Client: Which surface of the target does this nanobody cover?

Consultant: A mostly helical patch, with a short stretch of loop, on a DUF3572 domain-containing protein from Rhodospirillales. All structures and binding effects here are computed, not measured.

Client: Here is the target: MHDTMLSPASAEVTALRALAWLVTDQDRAMRFLALTGCDSQTLRQRAGEAEVLGAVLDFLLDDESALLAFADEVDLPAQSVALARHALPGALRR

And the starting nanobody: QVQLVESGGGLVQPGRSLRLSCAASGYISDGDVMAWYRQAPGKQRELVASILEDFIAVYADSVKGRFTISRDNGKNTVYLQMNSLKPEDTAVYYCNVVGKGYWGQGTQVTVSS

The two are predicted to dock like this:
């Protein structure tokens, strides 16, 4: 784990890529907004915040089908998403 | 395929500013994350700033509050405004589309008295 930990900045970039992927599908985007209680305006204003980016990764980690689809799209091991989540705020509470 | 050309580097004194530009040739999707990286001699390349669309930006802790990434005409030019430069910012700066793997020659930034 220590040898494969992502820097916070790299973890945030992984989360940005996940956000970009998430919003390309209206059903995924609507589920994310509903689960987090955000509206689209709040997401737009806060999307660069580490807490919001962590929530994006949590959404993928709680949905195996979405996680695998994202990982395949960006050609990353699905485990990279978990590593990125671990490097962002709030990981220990989950 | 995207070709990326960095420019705007130079030699400046500590506390001064530089603005780097990254011109992309070829298609860059709105969903692509554009990023600036830097590499000092003998060190690994590190992520400095990244941007999705023209407004969702994240930064390395070492540059927060000093550097600003921006993107023009939707996607074909990316900028890095570097204020309050320090000697530790000395590096070759590269831009890239995250995950695409093509690196240009970069642009040298040297901050020294």
């Amino acid at each position: 784990m220590h040898d494969t930990m992502l820097s916070p900045a790299s973890a945030e970039v992984t989360a940005l890529r996940a956000l970009a992927w998430l919003v390309t599908d209206q059903d995924r985007a609507m589920r994310f907004l509903a689960l987090t209680g955000c509206d689209s305006q709040t997401l737009r204003q806060r999307a660069g915040e580490a807490e919001v980016l962590g929530a994006v990764l949590d959404f993928l980690l709680d949905d195996e089908s979405a996680l695998l689809a994202f990982a395949d799209e960006v050609d990353l091991p699905a485990q990279s998403v978990a590593l990125a989540r671990h490097a962002l705020p709030g990981a220990l509470r989950r | 395929q995207v070709q990326l050309v960095e420019s705007g580097g130079g030699l400046v004194q500590p506390g001064r500013s530089l603005r780097l530009s990254c011109a992309a040739s070829g298609y860059i999707s709105d969903g692509d994350v554009m990023a600036w990286y830097r590499q000092a001699p003998g060190k690994q390349r590190e992520l400095v700033a990244s941007i999705l669309e023209d407004f969702i930006a994240v930064y390395a802790d070492s540059v927060k509050g000093r550097f600003t990434i921006s993107r023009d005409n939707g996607k074909n030019t990316v900028y890095l405004q570097m204020n309050s430069l320090k000697p530790e910012d000395t590096a070759v700066y590269y831009c890239n589309v995250v995950g695409k793997g093509y690196w240009g020659q970069g642009t040298q930034v040297t901050v020294s008295s």

Numbering is sequential along each chain, not an antibody scheme. Would the binder's Leu52→Phe variant, in CDR2, bind less well than the reference, our best design so far?

Consultant: Yes, less well, by prediction. Neither version has a reliable pose, so contacts cannot say why. The start remains the reference.

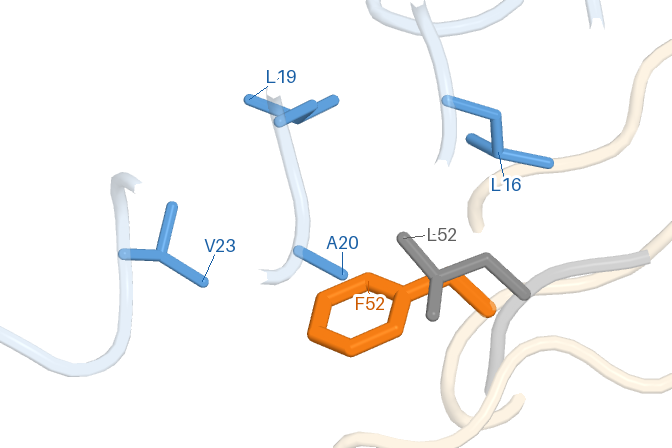
Leu52→Phe by target Leu16, Leu19, Ala20 and Val23, with the old side chain gray, the new orange and target residues blue. In every panel, a dashed line is a polar contact in that particular model; the text counts only contacts that most of the models share.

Client: Would Val33→Trp in CDR1, Ile56→Leu and Tyr59→Arg in CDR2, and Val98→Glu in CDR3 make binding worse or better?

Consultant: Worse, as modelled. The binder's placement stays uncertain, leaving the cause open.

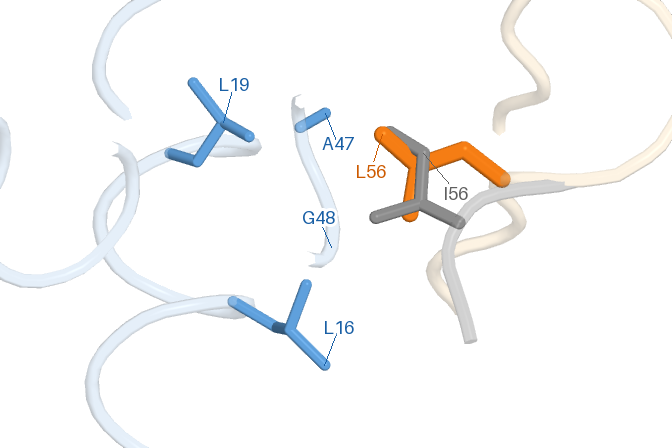
Ile56→Leu by target Leu16, Leu19, Ala47 and Gly48.

Client: Suppose Asp32→Lys goes into CDR1. What happens to binding?

Consultant: It is predicted to weaken. The charge reverses, but there is no dependable interface to interpret, and Asp32 stays.

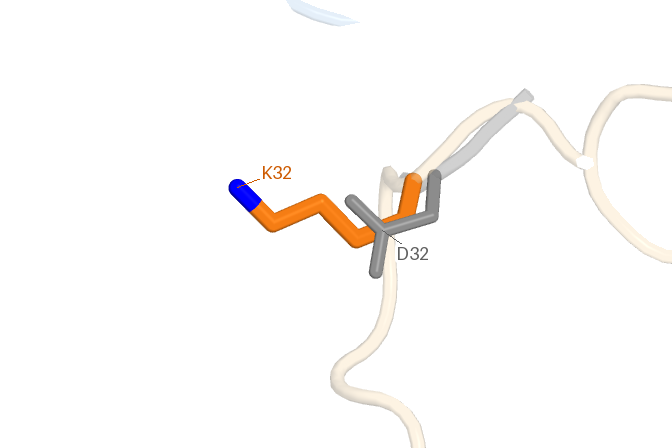
Asp32→Lys, with no target residue near enough to draw.

Client: Could Asp30→Ile, Glu53→Pro, Asp54→Leu and Gly101→Asp give a tighter hold?

Consultant: Yes, a tighter predicted hold, and this becomes the reference. A credible pose emerges: in CDR2, Pro53 rests on target Ala20, Val23 and Thr24, while Leu54 grazes target Val23 and Arg44. Ile30 in CDR1 and Asp101 in CDR3 make no consistent contact. Removing two acids probably suits this largely nonpolar patch, though no mutation is isolated.

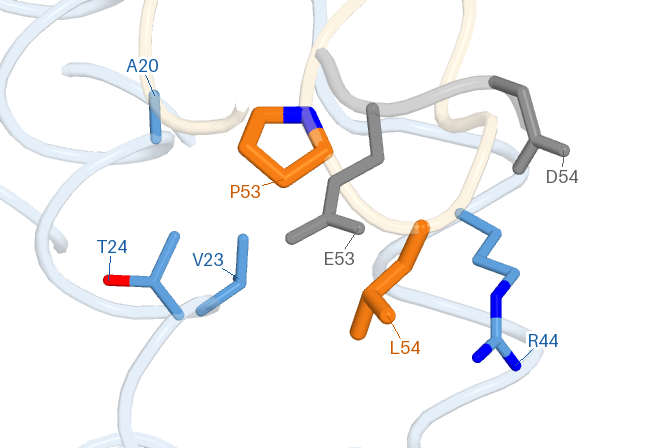
Glu53→Pro and Asp54→Leu by target Ala20, Val23, Thr24 and Arg44, with the old binder overlaid on the new pose.

Client: Is it true that Leu52→Tyr with Val58→Ser leaves binding unaffected?

Consultant: No, predicted binding drops sharply, and the pose becomes uncertain. In the reference's CDR2, Leu52 lies against target Leu19 and Ala20, and Val58 against target Leu16, Ala47 and Gly48. Hydroxyl groups may sit poorly among these nonpolar neighbours.

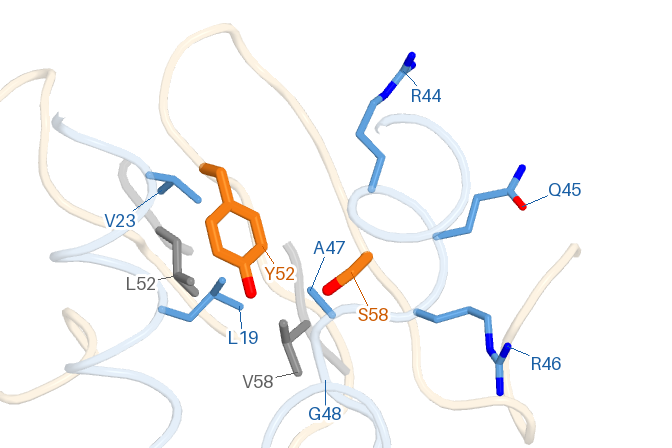
Leu52→Tyr and Val58→Ser by target Leu19, Val23, Ala47 and Gly48.

Client: Before I order Ser50→Thr, Pro53→Ile, Leu54→Tyr and Ile56→Ala, does this CDR2 set hurt binding?

Consultant: Yes, modelled binding suffers badly, with no settled pose. Ser50 only brushes target Leu16, and Leu54's contacts are light too. But the step also removes Pro53's rigid ring and shortens Ile56, which leans on target Val23 and Arg44, plausibly costing both loop shape and packing.

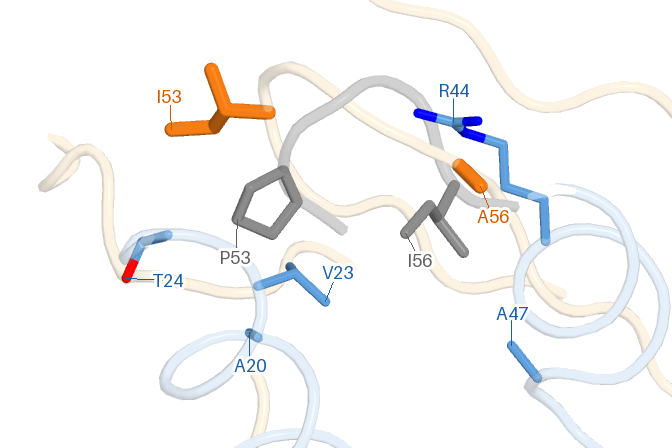
Ile56→Ala and Pro53→Ile, overlaid on the earlier pose, by target Ala20, Val23, Thr24 and Arg44.

Client: Would a variant with Gly31→Val, Leu52→Gln, Ile56→Leu and Val98→Met bind less well than the reference?

Consultant: Yes, far less well in the prediction, and it cannot be placed reliably. Gly31 in CDR1 skims target Ala20 and Thr24, while Val98 meets target Val13 and Arg17. A polar amide in Leu52's greasy site is one suspect among four.

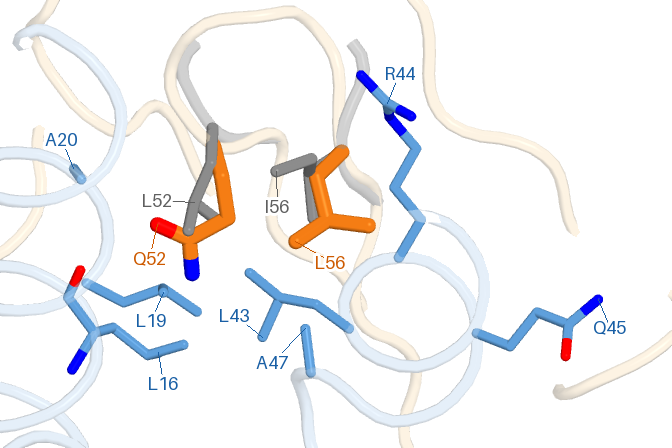
Ile56→Leu and Leu52→Gln, overlaid on the earlier pose, by target Leu19, Ala20 and Arg44.

Client: Hypothetically, would Gly31→Phe, Ile56→His, Val98→Ser and Gly99→Gln make binding worse or better?

Consultant: Much worse, as computed, again without a clear pose. Ile56 and Val98 trade hydrocarbon for polar groups, which may undo their packing. Gly99, which lightly touches target Val13 and Arg17, gains bulk, as does Gly31.

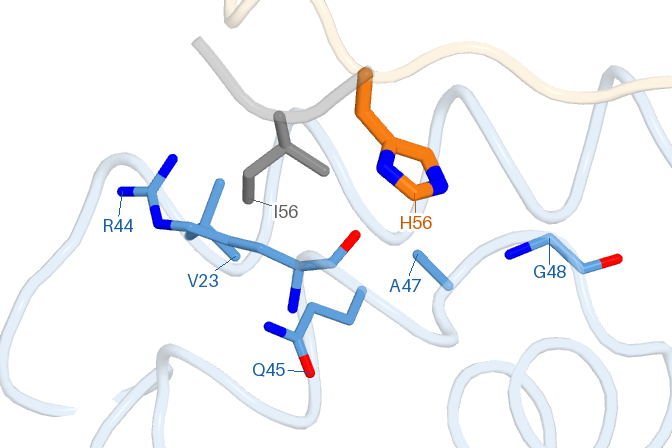
Ile56→His by target Val23, Arg44 and Ala47.

Client: Suppose Val98→Leu comes alone. What happens?

Consultant: Binding is expected to improve greatly, making this the reference. Leu98 keeps valine's contacts with target Val13 and Arg17, reaches target Leu16, and adds a backbone hydrogen bond to that arginine. Being longer and branching farther out, leucine probably fits this helix face better.

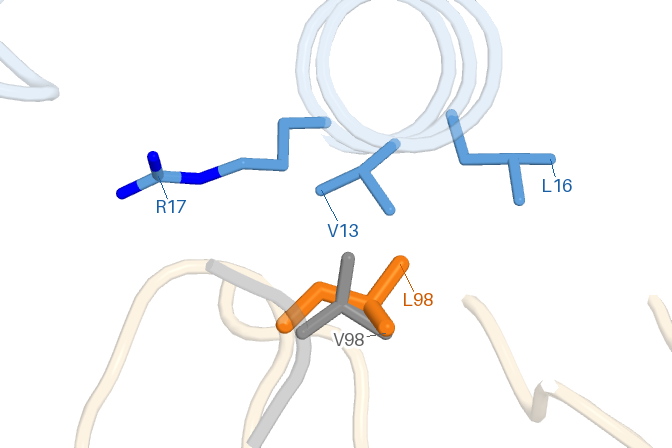
Val98→Leu by target Val13, Leu16 and Arg17.

Client: Could Val33→Asp with Lys100→Asp tighten the hold?

Consultant: No, the modelled hold is far looser. Lys100 in CDR3 sits near the likewise positive target Arg17, yet Asp100 finds no steady partner. Val33 brushes target Leu16, Arg17 and Ala20; Asp33 keeps only Ala20, which binder Leu52 loses. An acid beside nonpolar packing may cost more than relieving repulsion gains.

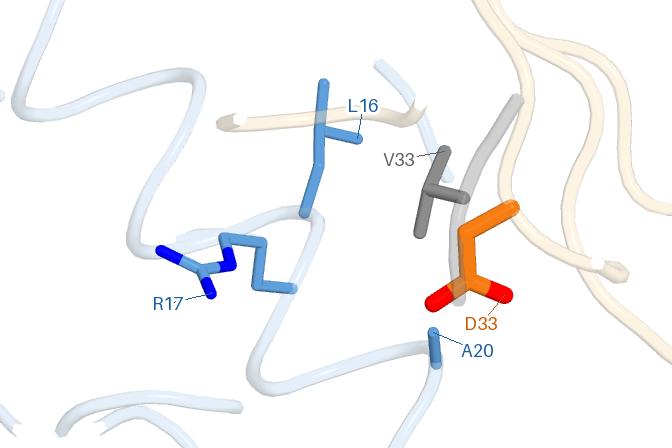
Val33→Asp by target Leu16, Arg17 and Ala20.

Client: Is it true that Leu98→Glu leaves binding unaffected?

Consultant: No, computed binding falls steeply. Glu98 still meets target Val13 and Arg17, but loses target Leu16 and the backbone hydrogen bond. Binder Lys100's unfavourable approach to the arginine also disappears, so hydrophobic fit seems to matter more here than charge matching.

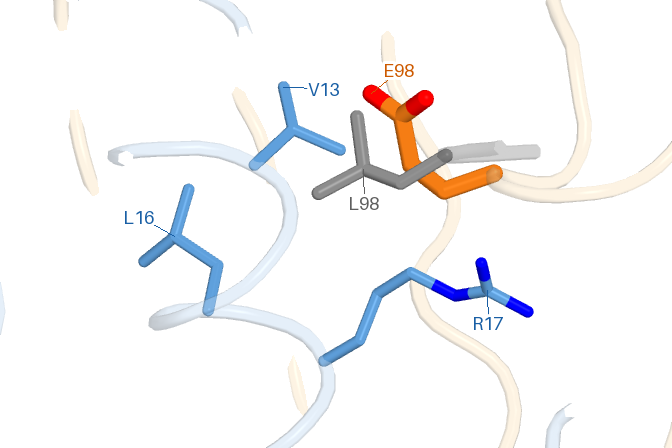
Leu98→Glu by target Val13, Leu16 and Arg17.

Client: Before Ile30→Val and Leu52→Arg go on the order sheet, do they hurt?

Consultant: Yes, predicted binding suffers greatly, and the pose is unresolved. Ile30 merely grazes target Thr24, so the likelier cause is arginine's long, charged side chain where Leu52 meets target Leu19 and Ala20.

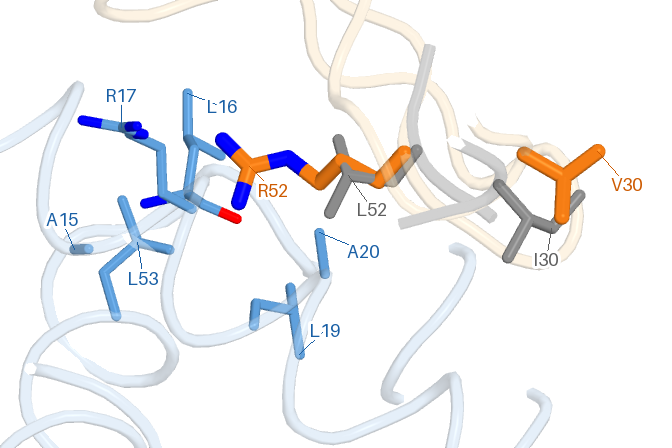
Leu52→Arg and Ile30→Val, overlaid on the earlier pose, by target Leu16, Leu19 and Ala20.

Client: Would Pro53→Glu with Leu98→Ile bind less well than the reference?

Consultant: Yes, much less well, as modelled, with no trustworthy pose. An acid returns where Pro53 covers target Ala20, Val23 and Thr24, and isoleucine, branched like valine, may miss target Leu16. Either could be responsible.

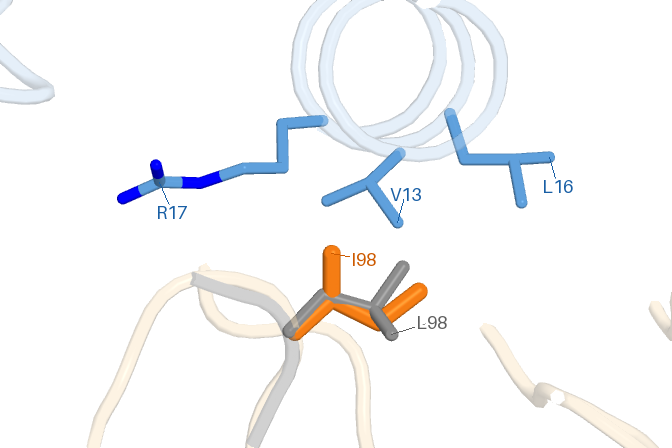
Leu98→Ile, overlaid on the earlier pose, by target Val13, Leu16 and Arg17.

Client: Would Gly31→Ile with Leu54→Trp make binding worse or better?

Consultant: Better, by prediction, and both join the reference. Where glycine only skims the surface, Ile31 nestles against target Trp21, Thr24 and Glu73. Trp54 replaces leucine's glancing contacts by spreading over target Val23, Ala29, Leu33 and Ser40, with a backbone hydrogen bond to target Arg44. Binder Leu52 also gains target Leu16. Burying more nonpolar surface probably helps.

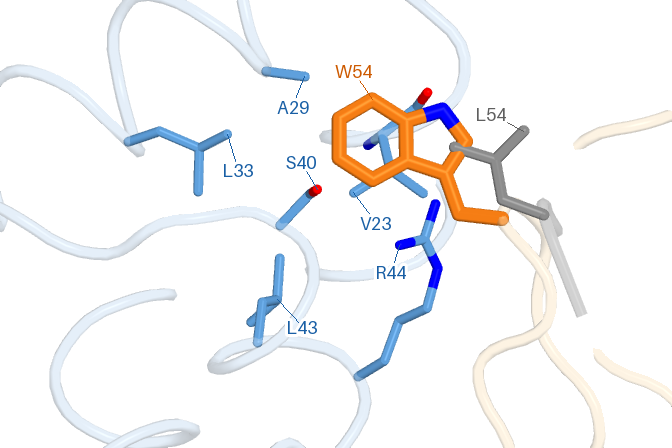
Leu54→Trp by target Val23, Ala29, Leu33, Ser40 and Arg44.

Client: Suppose Ile31→Trp is introduced. What happens to binding?

Consultant: It is expected to weaken, so Ile31 stays. Trp31 keeps the same partners, adds target Val74 and forms a hydrogen bond to target Glu73. These contacts do not explain the loss: touching more is no guarantee of a gain.

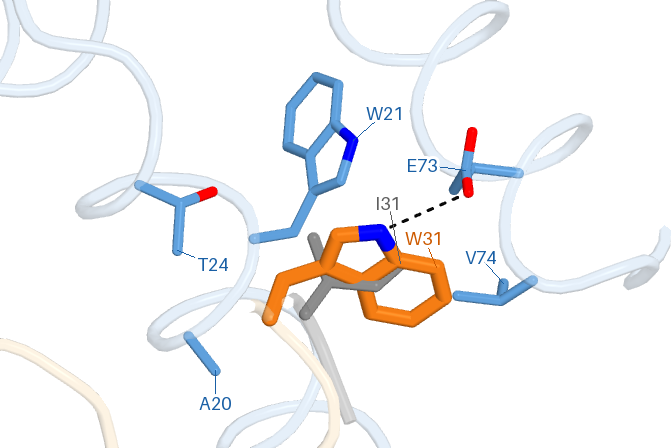
Ile31→Trp by target Trp21, Thr24, Glu73 and Val74.

Client: Could Trp54→Gly with Phe55→Asp give a tighter hold?

Consultant: No, the computed hold stays similar, and the reference stands. Gly54 loses the ring's packing but keeps the backbone hydrogen bond to target Arg44, which position 55 brushes either way. Binder Leu52 loses target Leu16, and Pro53 loses target Val23. The ring may matter less than its contacts suggest, unless Asp55 compensates.

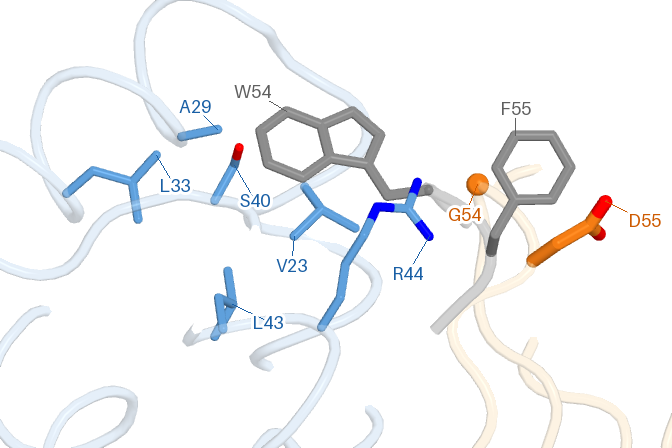
Trp54→Gly and Phe55→Asp by target Val23, Leu33, Ser40 and Arg44.

Client: Is it true that Val33→Phe, Leu52→Phe, Ile56→Pro and Val58→Phe leave binding unaffected?

Consultant: No, predicted binding drops heavily, and no clear pose remains. Binder Val33, Leu52 and Val58 all border target Leu16, so three rings may crowd it. Proline could also distort CDR2 where Ile56 meets target Arg44.

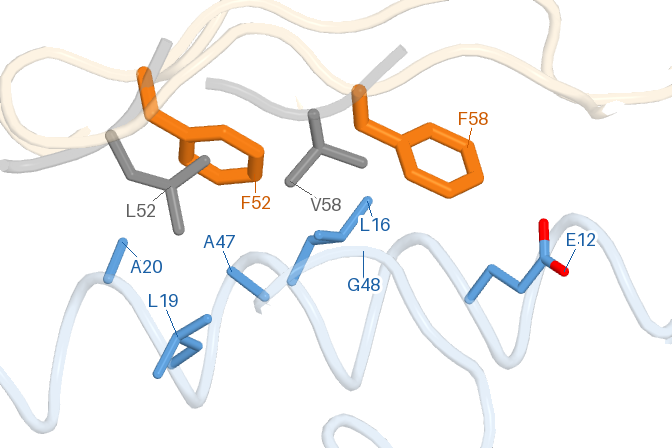
Leu52→Phe and Val58→Phe by target Leu16, Leu19, Ala20, Ala47 and Gly48.

Client: Which design comes out best?

Consultant: The one carrying Asp30→Ile, Gly31→Ile, Glu53→Pro, Asp54→Trp, Val98→Leu and Gly101→Asp. It is predicted to bind far better than the start, with a confidently modelled interface.

Its sequence: QVQLVESGGGLVQPGRSLRLSCAASGYISIIDVMAWYRQAPGKQRELVASILPWFIAVYADSVKGRFTISRDNGKNTVYLQMNSLKPEDTAVYYCNVLGKDYWGQGTQVTVSS

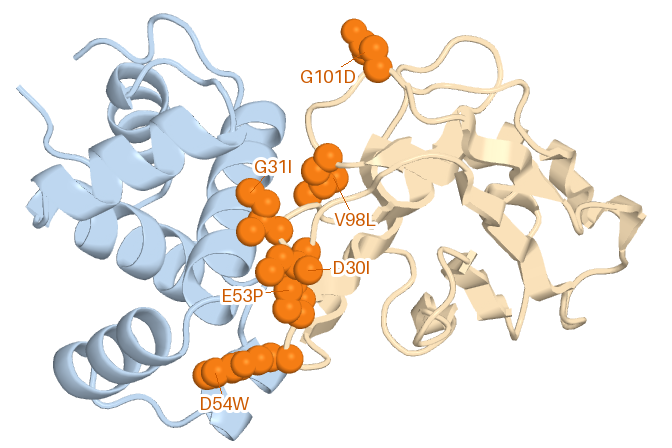
The final complex, with the target pale blue, the binder pale orange and side chains that differ from the start as orange spheres.

Client: So what does this target want from a binder?

Consultant: The predictions favor mostly medium-sized, nonpolar side chains. The clearest case is binder Leu98, against target Val13, Leu16 and Arg17, where valine and glutamate each fare far worse.

In CDR2 they favor Leu52 and Pro53 along the target helix from Leu16 to Thr24, Ile56 on target Arg44, and Val58 by the target's Ala47 and Gly48 loop, though that evidence comes mostly from combined mutations. In CDR1, Ile30 and Ile31 cover target Thr24, with Ile31 reaching target Trp21 and Glu73. Binder position 54 makes its backbone hydrogen bond as either tryptophan or glycine, so the ring may be optional.

The predictions argue against tryptophan at binder position 31, aromatic or polar replacements at 52, and an acid at 98 or, less certainly, at 33 and 53, even with the target's positive Arg17 on the same helix.